Side-chain swaps in a minibinder against a GAF domain-containing protein

The target was a GAF domain-containing protein, modelled with this sequence: MNKVEKYQLLQQQIKALSAGETDQVAVMANVAAAIHLEMGFWWTGFYRVQNGELVLGPFQGPVACMHIGYGKGVCGTSWKQGETIVVPDVEQFPGHIACSSESRSEIVVPVRSAEGEIIAVLDIDSKDLATFDEVDKQWLEEIVKVFE

The starting design was a minibinder of 93 residues: SVPSRKTVRMVARAFDQSMQNQIRADRAAGRDAIAAEQERLIVEERRLSEEAVRLHTEESVQAFLTHVREAAKNFLDPTGEPFLEMLDLVEAN

The predicted pose of the binder on its target:
């Protein structure tokens, strides 16, 4: 199954498993797990907007930073800019917060409520360079709309 | 061709979660007989998915997919449409 086919199936899986569930932490936990398992990423998780900072939410993978400031690192930059950030090489990203020395590439996607407010970011890391491209960006942006 | 064992497990997890959400809603509305039938459909789904993973034949996988498709049509209200679309993608590949 090619990457587009994997994402098509993953989107429907996420819609099906989240349908009828109102608790956002439960949905985030299952969404992170589904993405992680089906795509095979090294680290997949959410950082939730809490009291003016990003706080570690549900995730799959090794232990991670628990707090990230507004505009700091890739996650904080995605939150501040309100945009998906694709990082082919984290060593070339100014102000990168190295929660793990094994991370080499990263994608961070803003997660919005129905009212349009950013409530979290989806953060995905790889041990390989340039793992994430425009296909990952477009599909992950659609997938996180389950929180709207 | 025959969906992979990984795909069979993914479909089974999605069915379990969707049906459990519907069971909770139906019990809260006092529809206990419907919820009991939905529970029986999960028991049969688990049996068929385990057999489909173990045997991994066209017949065993198709029996599983037919069961979950019919259960979704009959017992998943609007939440069943994403599940049915997922099945369409699975069977198209």
């Amino acid at each position: 199954m090619n990457k587009v086919e994997k994402y098509q199936l993953l989107q429907q899986q996420i819609k099906a498993l989240s349908a009828g569930e109102t608790d956002q932490v439960a949905v985030m936990a299952n969404v992170a797990a589904a993405i992680h398992l089906e795509m095979g990423f090294w680290w997949t998780g959410f950082y939730r907007v809490q009291n003016g900072e990003l706080v570690l939410g549900p995730f799959q993978g090794p232990v991670a930073c628990m707090h990230i400031g507004y505009g700091k690192g890739v996650c904080g930059t995605s939150w501040k800019q309100g945009e998906t950030i694709v990082v082919p090489d984290v060593e070339q990203f100014p102000g990168h917060i190295a929660c793990s020395s094994e991370s080499r590439s990263e994608i961070v996607v803003p997660v919005r409520s129905a009212e349009g407010e950013i409530i979290a970011v989806l953060d995905i890391d790889s041990k390989d360079l340039a793992t994430f491209d425009e296909v990952d960006k477009q599909w992950l942006e659609e997938i996180v709309k389950v929180f709207e | 061709s025959v969906p992979s064992r990984k795909t069979v497990r993914m479909v089974a997890r999605a069915f379990d979660q969707s049906m459990q959400n519907q069971i909770r809603a139906d019990r809260a509305a006092g529809r206990d007989a419907i919820a009991a039938e939905q529970e029986r459909l999960i028991v049969e789904e688990r049996r068929l998915s385990e057999e489909a993973v173990r045997l991994h034949t066209e017949e065993s996988v198709q029996a599983f997919l037919t069961h979950v498709r019919e259960a979704a049509k009959n017992f998943l209200d609007p939440t069943g449409e994403p599940f049915l679309e997922m099945l369409d993608l699975v069977e198209a590949n």

All structures and binding effects described here were predicted by computation, and none was measured.

The first round put arginine in place of Glu70, in the binder's third helix, and the swap was computed to be unfavorable. Glu70 had made no lasting contact with the target, yet after the charge reversal the model could not place the binder with confidence. The contacts did not explain why. The starting design remained the template, the best design so far and the basis for the next swap.

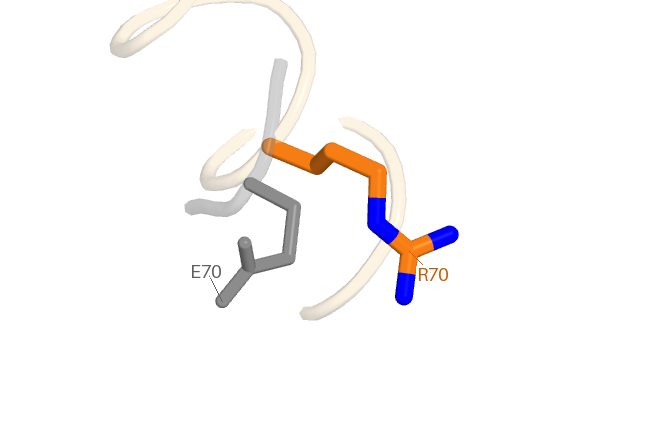
Arginine in place of binder Glu70, with the old side chain gray and the new one orange; target residues, blue in close-ups, are too distant to appear here. Each close-up shows one of several predicted models, with close polar atoms joined by dashes; some don't hold up in repeat predictions, and the text doesn't count them.

Asparagine in place of Met10, in the first helix, gave a poorer predicted binder. The methionine had rested against target Leu9 and Gln13, whereas the variant had no reliable bound arrangement. A short, polar amide was probably ill suited to covering the leucine. The template kept Met10.

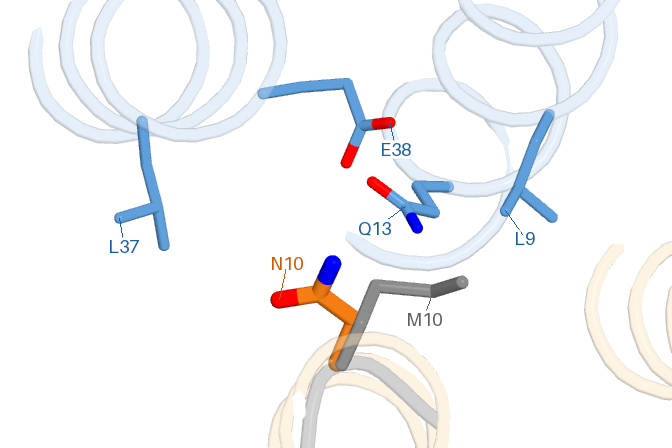
Asparagine in place of binder Met10, with target Leu9, Gln13, Leu37 and Glu38.

Lysine in place of Pro82, in the fourth helix, was expected to hurt binding. The proline ring had lain against target Lys15 and Ala16, and with lysine the binder's position became uncertain. A long, positively charged side chain may have fitted badly there, particularly beside the target's own lysine. The swap was dropped.

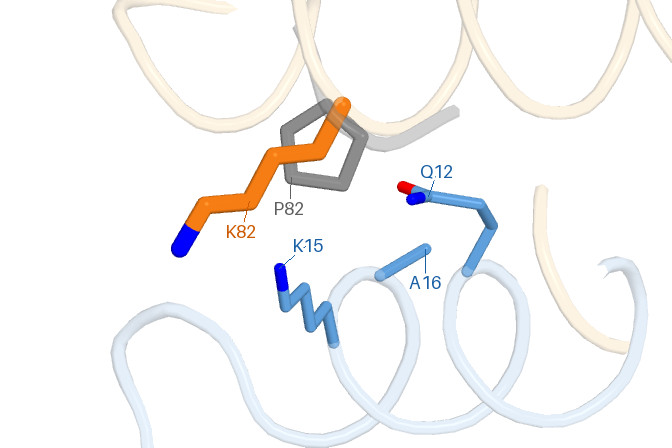
Lysine in place of binder Pro82, laid onto the earlier design's pose, with target Gln12, Lys15 and Ala16.

With threonine in place of Ala14, in the first helix, the design was far more likely to bind, by the model. Alanine had made no consistent contact, while threonine hydrogen-bonded to target Gln13 and sat against both Gln13 and Leu17. Its hydroxyl and methyl groups appeared to match this pairing of a polar and a nonpolar neighbor. Elsewhere, binder Lys6 gained a hydrogen bond to the backbone of target Leu37, and binder Asn21 lost one to the backbone of target Ala19. Thr14 entered the template.

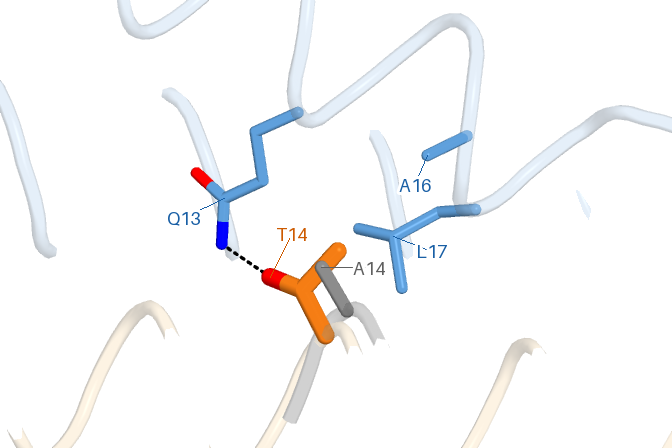
Threonine in place of binder Ala14, with target Gln13, Ala16 and Leu17.

Asparagine in place of Glu85, in the fourth helix, was predicted to be harmless but brought no gain. Both side chains lay against target Gln12 and hydrogen-bonded to it, which suggested that the negative charge was dispensable. Binder Lys6 lost its contacts with target Leu37 and Glu38 at no evident net cost. The template stayed as it was.

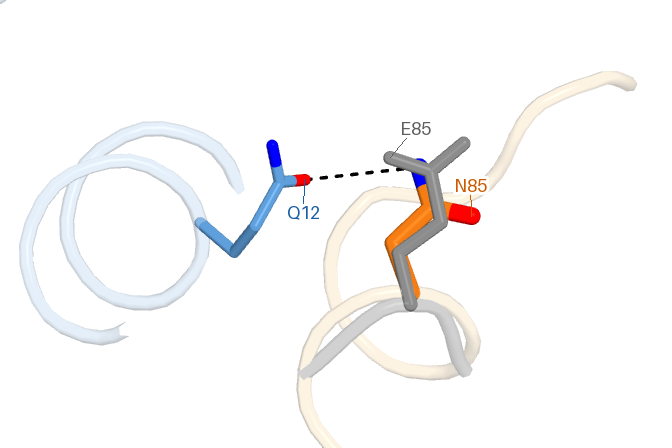
Asparagine in place of binder Glu85, with target Gln12.

The next round tried glutamate in place of Pro82, which was computed to be unfavorable. Glutamate still met target Lys15 and Ala16, but nearby contacts shifted: binder Leu89 reached target Gln12, binder Glu85 no longer nestled against it, and binder Met86 left target Leu9. Since side chains of both charges had fared worse than proline, its compact, nonpolar ring seemed to be what suited this spot. Pro82 was retained.

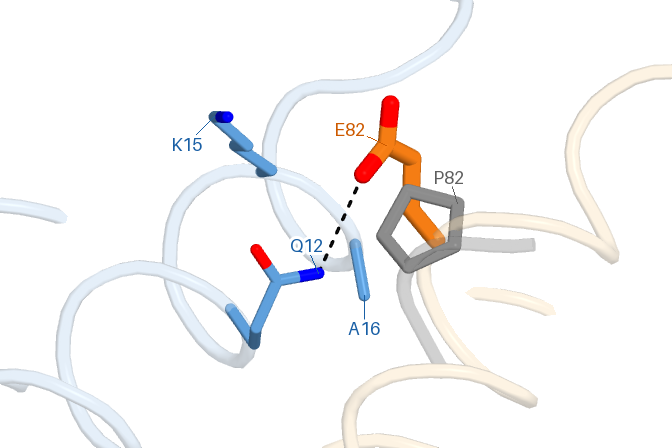
Glutamate in place of binder Pro82, with target Gln12, Lys15 and Ala16.

Alanine in place of Thr79, at the start of the fourth helix, made a much better predicted binder. Threonine had leaned on target Ala19. Alanine met target Ala16 instead, and Pro78 in the adjoining binder loop took over the contact with Ala19. The smaller side chain may have let this corner settle more snugly against the two target alanines. The gain came even though binder Lys6 lost its contacts with target Leu37 and Glu38, and binder Met86 its contact with target Leu9. Ala79 joined Thr14 in the template.

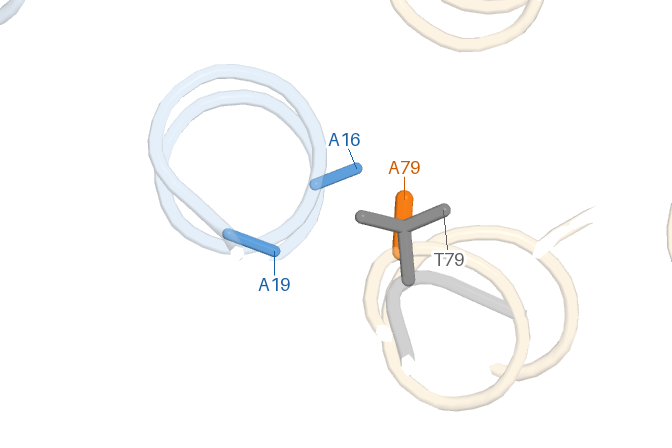
Alanine in place of binder Thr79, with target Ala16 and Ala19.

Asparagine in place of Met86, in the fourth helix, was predicted to be very harmful. In the template, methionine had stretched along target Gln12 and Gln13, and without it the model found no convincing complex. Although an amide can pair with glutamine, asparagine probably lacked the reach and nonpolar surface to fill this space. The swap was set aside.

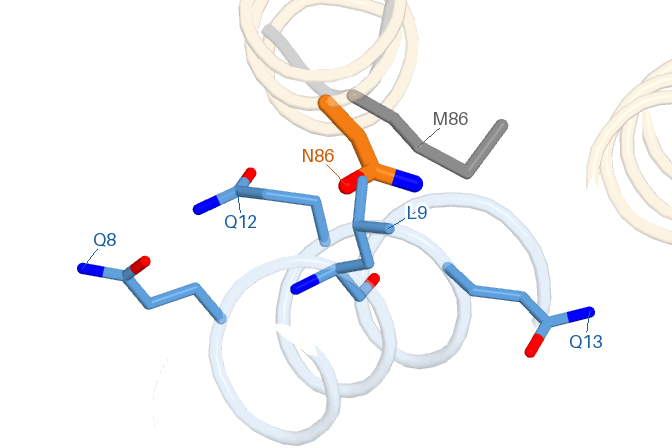
Asparagine in place of binder Met86, laid onto the earlier design's pose, with target Gln8, Leu9, Gln12 and Gln13.

Lysine in place of Asp77, in the loop before the fourth helix, was computed to be neutral. Neither residue engaged the target in any sustained way, so the reversed charge presumably faced solvent, even though neighboring binder Pro78 was part of the interface. The template kept Asp77.

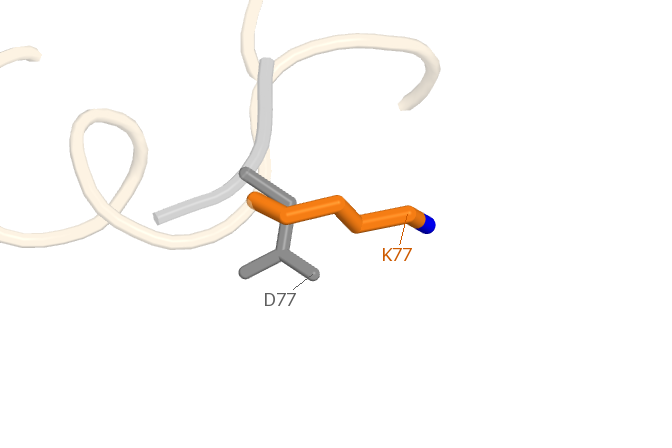
Lysine in place of binder Asp77, with no target residue near enough to be drawn.

Glutamate in place of Val43, in the second helix, left the design about as likely to bind, by the model. The position had no regular partner on the target before or after, which probably explained why a change from nonpolar to charged mattered so little. It was not carried forward.

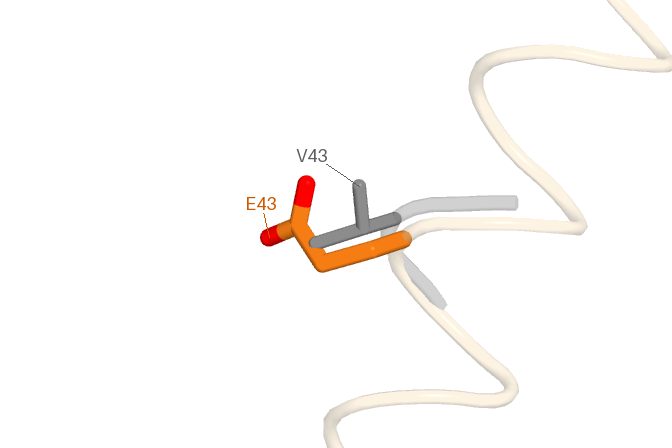
Glutamate in place of binder Val43, with no target residue close enough to show.

Leucine in place of Ala79 was expected to hurt binding. The larger side chain contacted target Ala19 rather than Ala16, and binder Pro78 lost its hold on Ala19, recalling the arrangement with threonine. Binder Asn21 gained hydrogen bonds to the backbone of target Leu17 and Ala19, and binder Val90 reached target Leu9, but these did not compensate. Alanine, having outdone both larger residues, stayed in the template, and limited room seemed the likeliest reason.

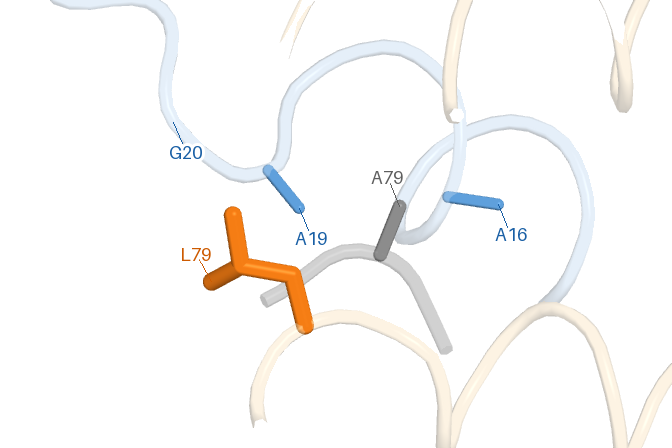
Leucine in place of binder Ala79, with target Ala16, Ala19 and Gly20.

Alanine in place of Leu89, toward the end of the fourth helix, was computed to be strongly unfavorable. Leucine had covered target Gln8 and Leu9, whereas alanine only grazed Leu9. Binder Val90 picked up a contact with that target leucine, but apparently could not replace the lost nonpolar bulk. Leu89 was kept.

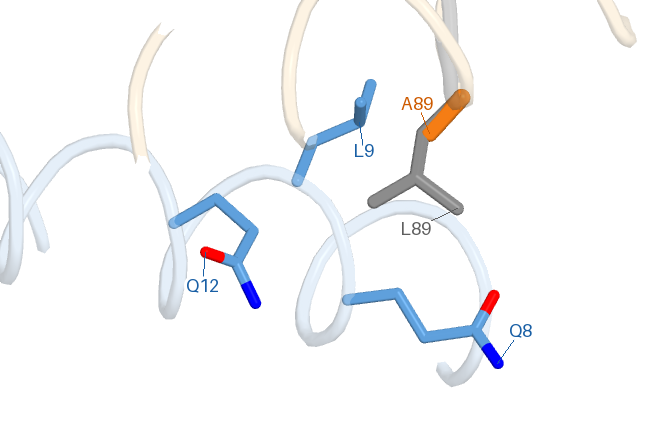
Alanine in place of binder Leu89, with target Gln8, Leu9 and Gln12.

Methionine in place of Arg13, in the first helix, produced a far poorer predicted binder. Arginine had formed a salt bridge with target Glu38, and the methionine variant could not be positioned reliably. Methionine offered much of the length but none of the charge, so the loss of that attraction was a plausible cause. The template held on to Arg13.

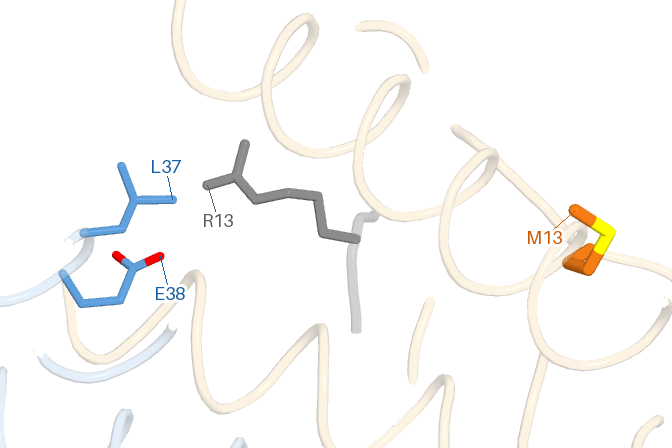
Methionine in place of binder Arg13, laid onto the earlier design's pose, with target Leu37 and Glu38.

Glutamine in place of Ser18, also in the first helix, was predicted to be harmful. Serine had only brushed target Ala16 and Leu17, while glutamine lay against Ala16 and hydrogen-bonded to its backbone. Binder Lys6 regained target Leu37 and Glu38, and binder Met86 regained target Leu9. However, the salt bridge from binder Arg13 to target Glu38 disappeared, as did the contact of binder Pro78 with target Ala19. The longer side chain may have made its own contacts at the price of shifting the rest of the binder, and it was not adopted.

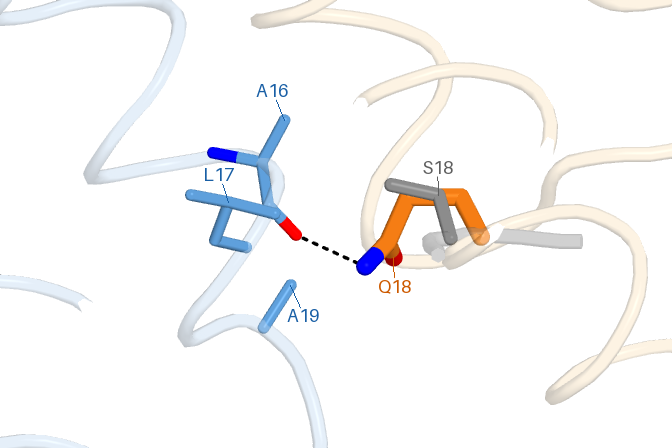
Glutamine in place of binder Ser18, with target Ala16, Leu17 and Ala19.

With isoleucine in place of Met10, the design was less likely to bind, by the model. Methionine in this template had spanned target Leu9, Gln13 and Glu38, but isoleucine made only glancing contact with Gln13 and Glu38. Binder Arg13 lost its salt bridge, though binder Met86 reached target Leu9. Together with the asparagine result, this suggested that the position needed methionine's length and flexibility, and that nonpolar character alone was insufficient. Met10 stayed.

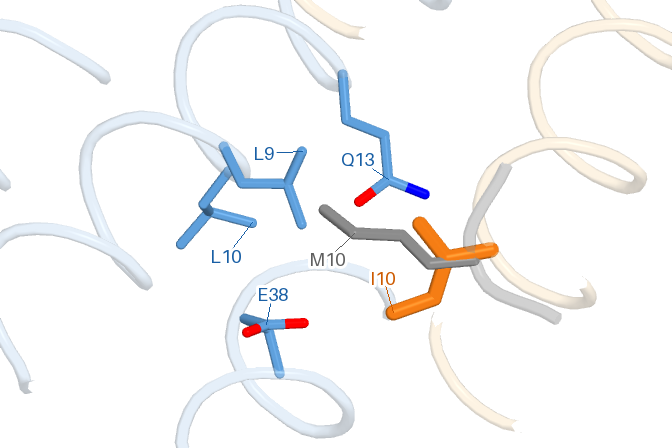
Isoleucine in place of binder Met10, with target Leu9, Leu10, Gln13 and Glu38.

Valine in place of Ser18 was expected to help binding. Where serine had scarcely reached target Ala16 and Leu17, valine fitted against both, and binder Met86 and Val90 each gained contact with target Leu9. A compact, nonpolar side chain seemed to suit this nonpolar patch, filling it without the losses elsewhere that had accompanied glutamine. Val18 was added to the template alongside Thr14 and Ala79.

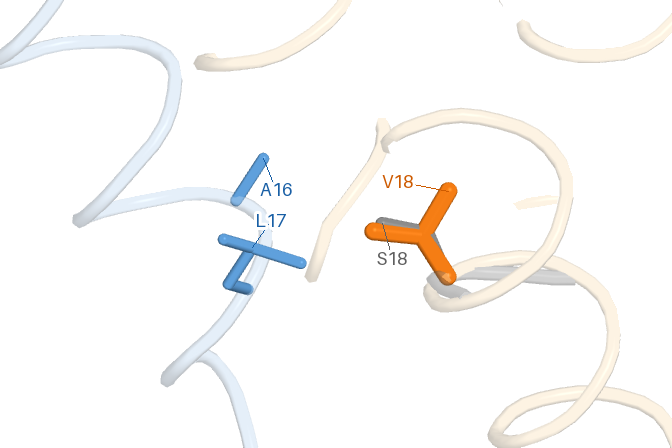
Valine in place of binder Ser18, with target Ala16 and Leu17.

Serine in place of Glu85 was expected neither to help nor to hurt. Serine touched target Gln12 as glutamate had, and no other contact changed. As with asparagine earlier, a smaller, uncharged polar residue appeared adequate here. The template kept its glutamate.

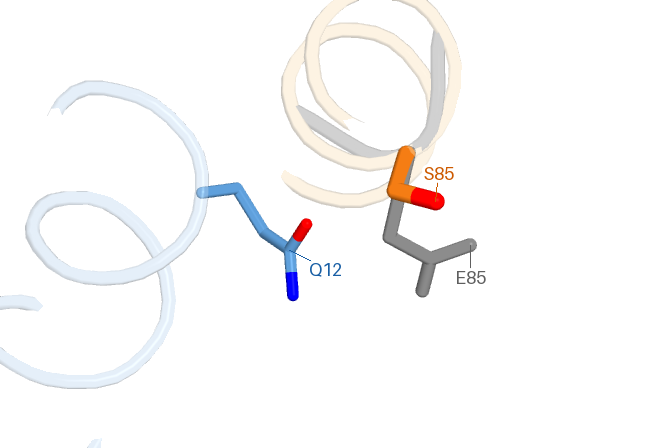
Serine in place of binder Glu85, with target Gln12.

Serine in place of Met86 was computed to be unfavorable. Methionine had covered target Leu9, Gln12 and Gln13. Serine stayed in touch with both glutamines and added a hydrogen bond to Gln13, but it lost Leu9, while binder Lys6 gained a contact with target Glu38. The new hydrogen bond was apparently worth less than methionine's nonpolar bulk, a reading that also fitted the asparagine result at this position. The template was unchanged.

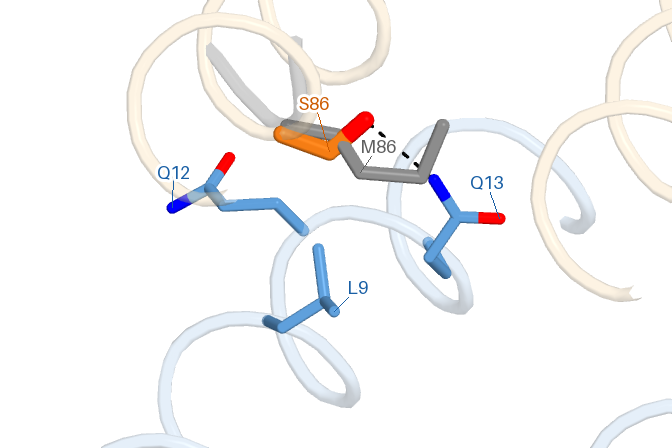
Serine in place of binder Met86, with target Leu9, Gln12 and Gln13.

The best design of the series carried threonine in place of Ala14, valine in place of Ser18 and alanine in place of Thr79. It was a far better predicted binder than the starting design, and its interface was modelled with confidence. Its sequence was: SVPSRKTVRMVARTFDQVMQNQIRADRAAGRDAIAAEQERLIVEERRLSEEAVRLHTEESVQAFLTHVREAAKNFLDPAGEPFLEMLDLVEAN

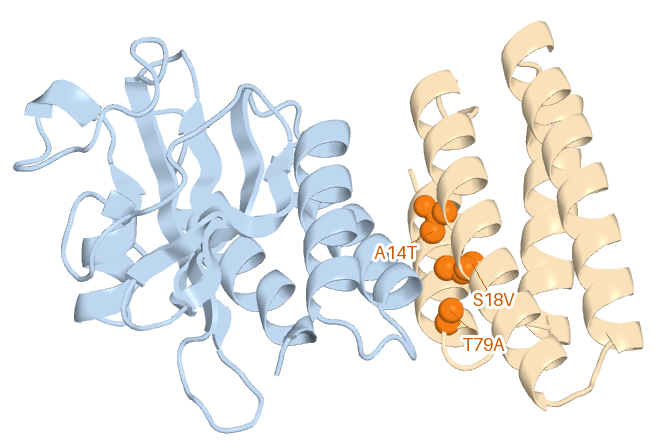
The whole final complex, with the target pale blue, the binder pale orange and the side chains that differ from the start as orange spheres.

Overall, the predictions favored a binder whose first and fourth helices fitted closely along the target stretch from Gln8 to Ala19. Around target Leu9 and the nearby glutamines, they favored long, nonpolar side chains, namely binder Met10, Met86 and Leu89, with Val90 alongside. Around target Ala16, Leu17 and Ala19, they favored compact ones: valine at binder position 18, alanine at 79 and proline at 82. Between those patches, binder Thr14 supplied both a hydrogen bond to target Gln13 and nonpolar contact with target Leu17. Binder Gln17, Pro78 and Val90 also lay in the interface but were never varied. Arginine was preferred to methionine at binder position 13, although its salt bridge to target Glu38 was not among the best design's steady contacts. Binder position 85 accepted each polar residue tried, and the swaps at 43 and 77 made little difference.

The predictions argued against shorter side chains at binder positions 10, 86 and 89, extra bulk at 79, a long polar residue at 18 and either charge at 82. They also disfavored arginine at 70, for no reason visible in the contacts. Added hydrogen bonds did not improve predicted binding in the variants that gave up a close nonpolar fit along the way.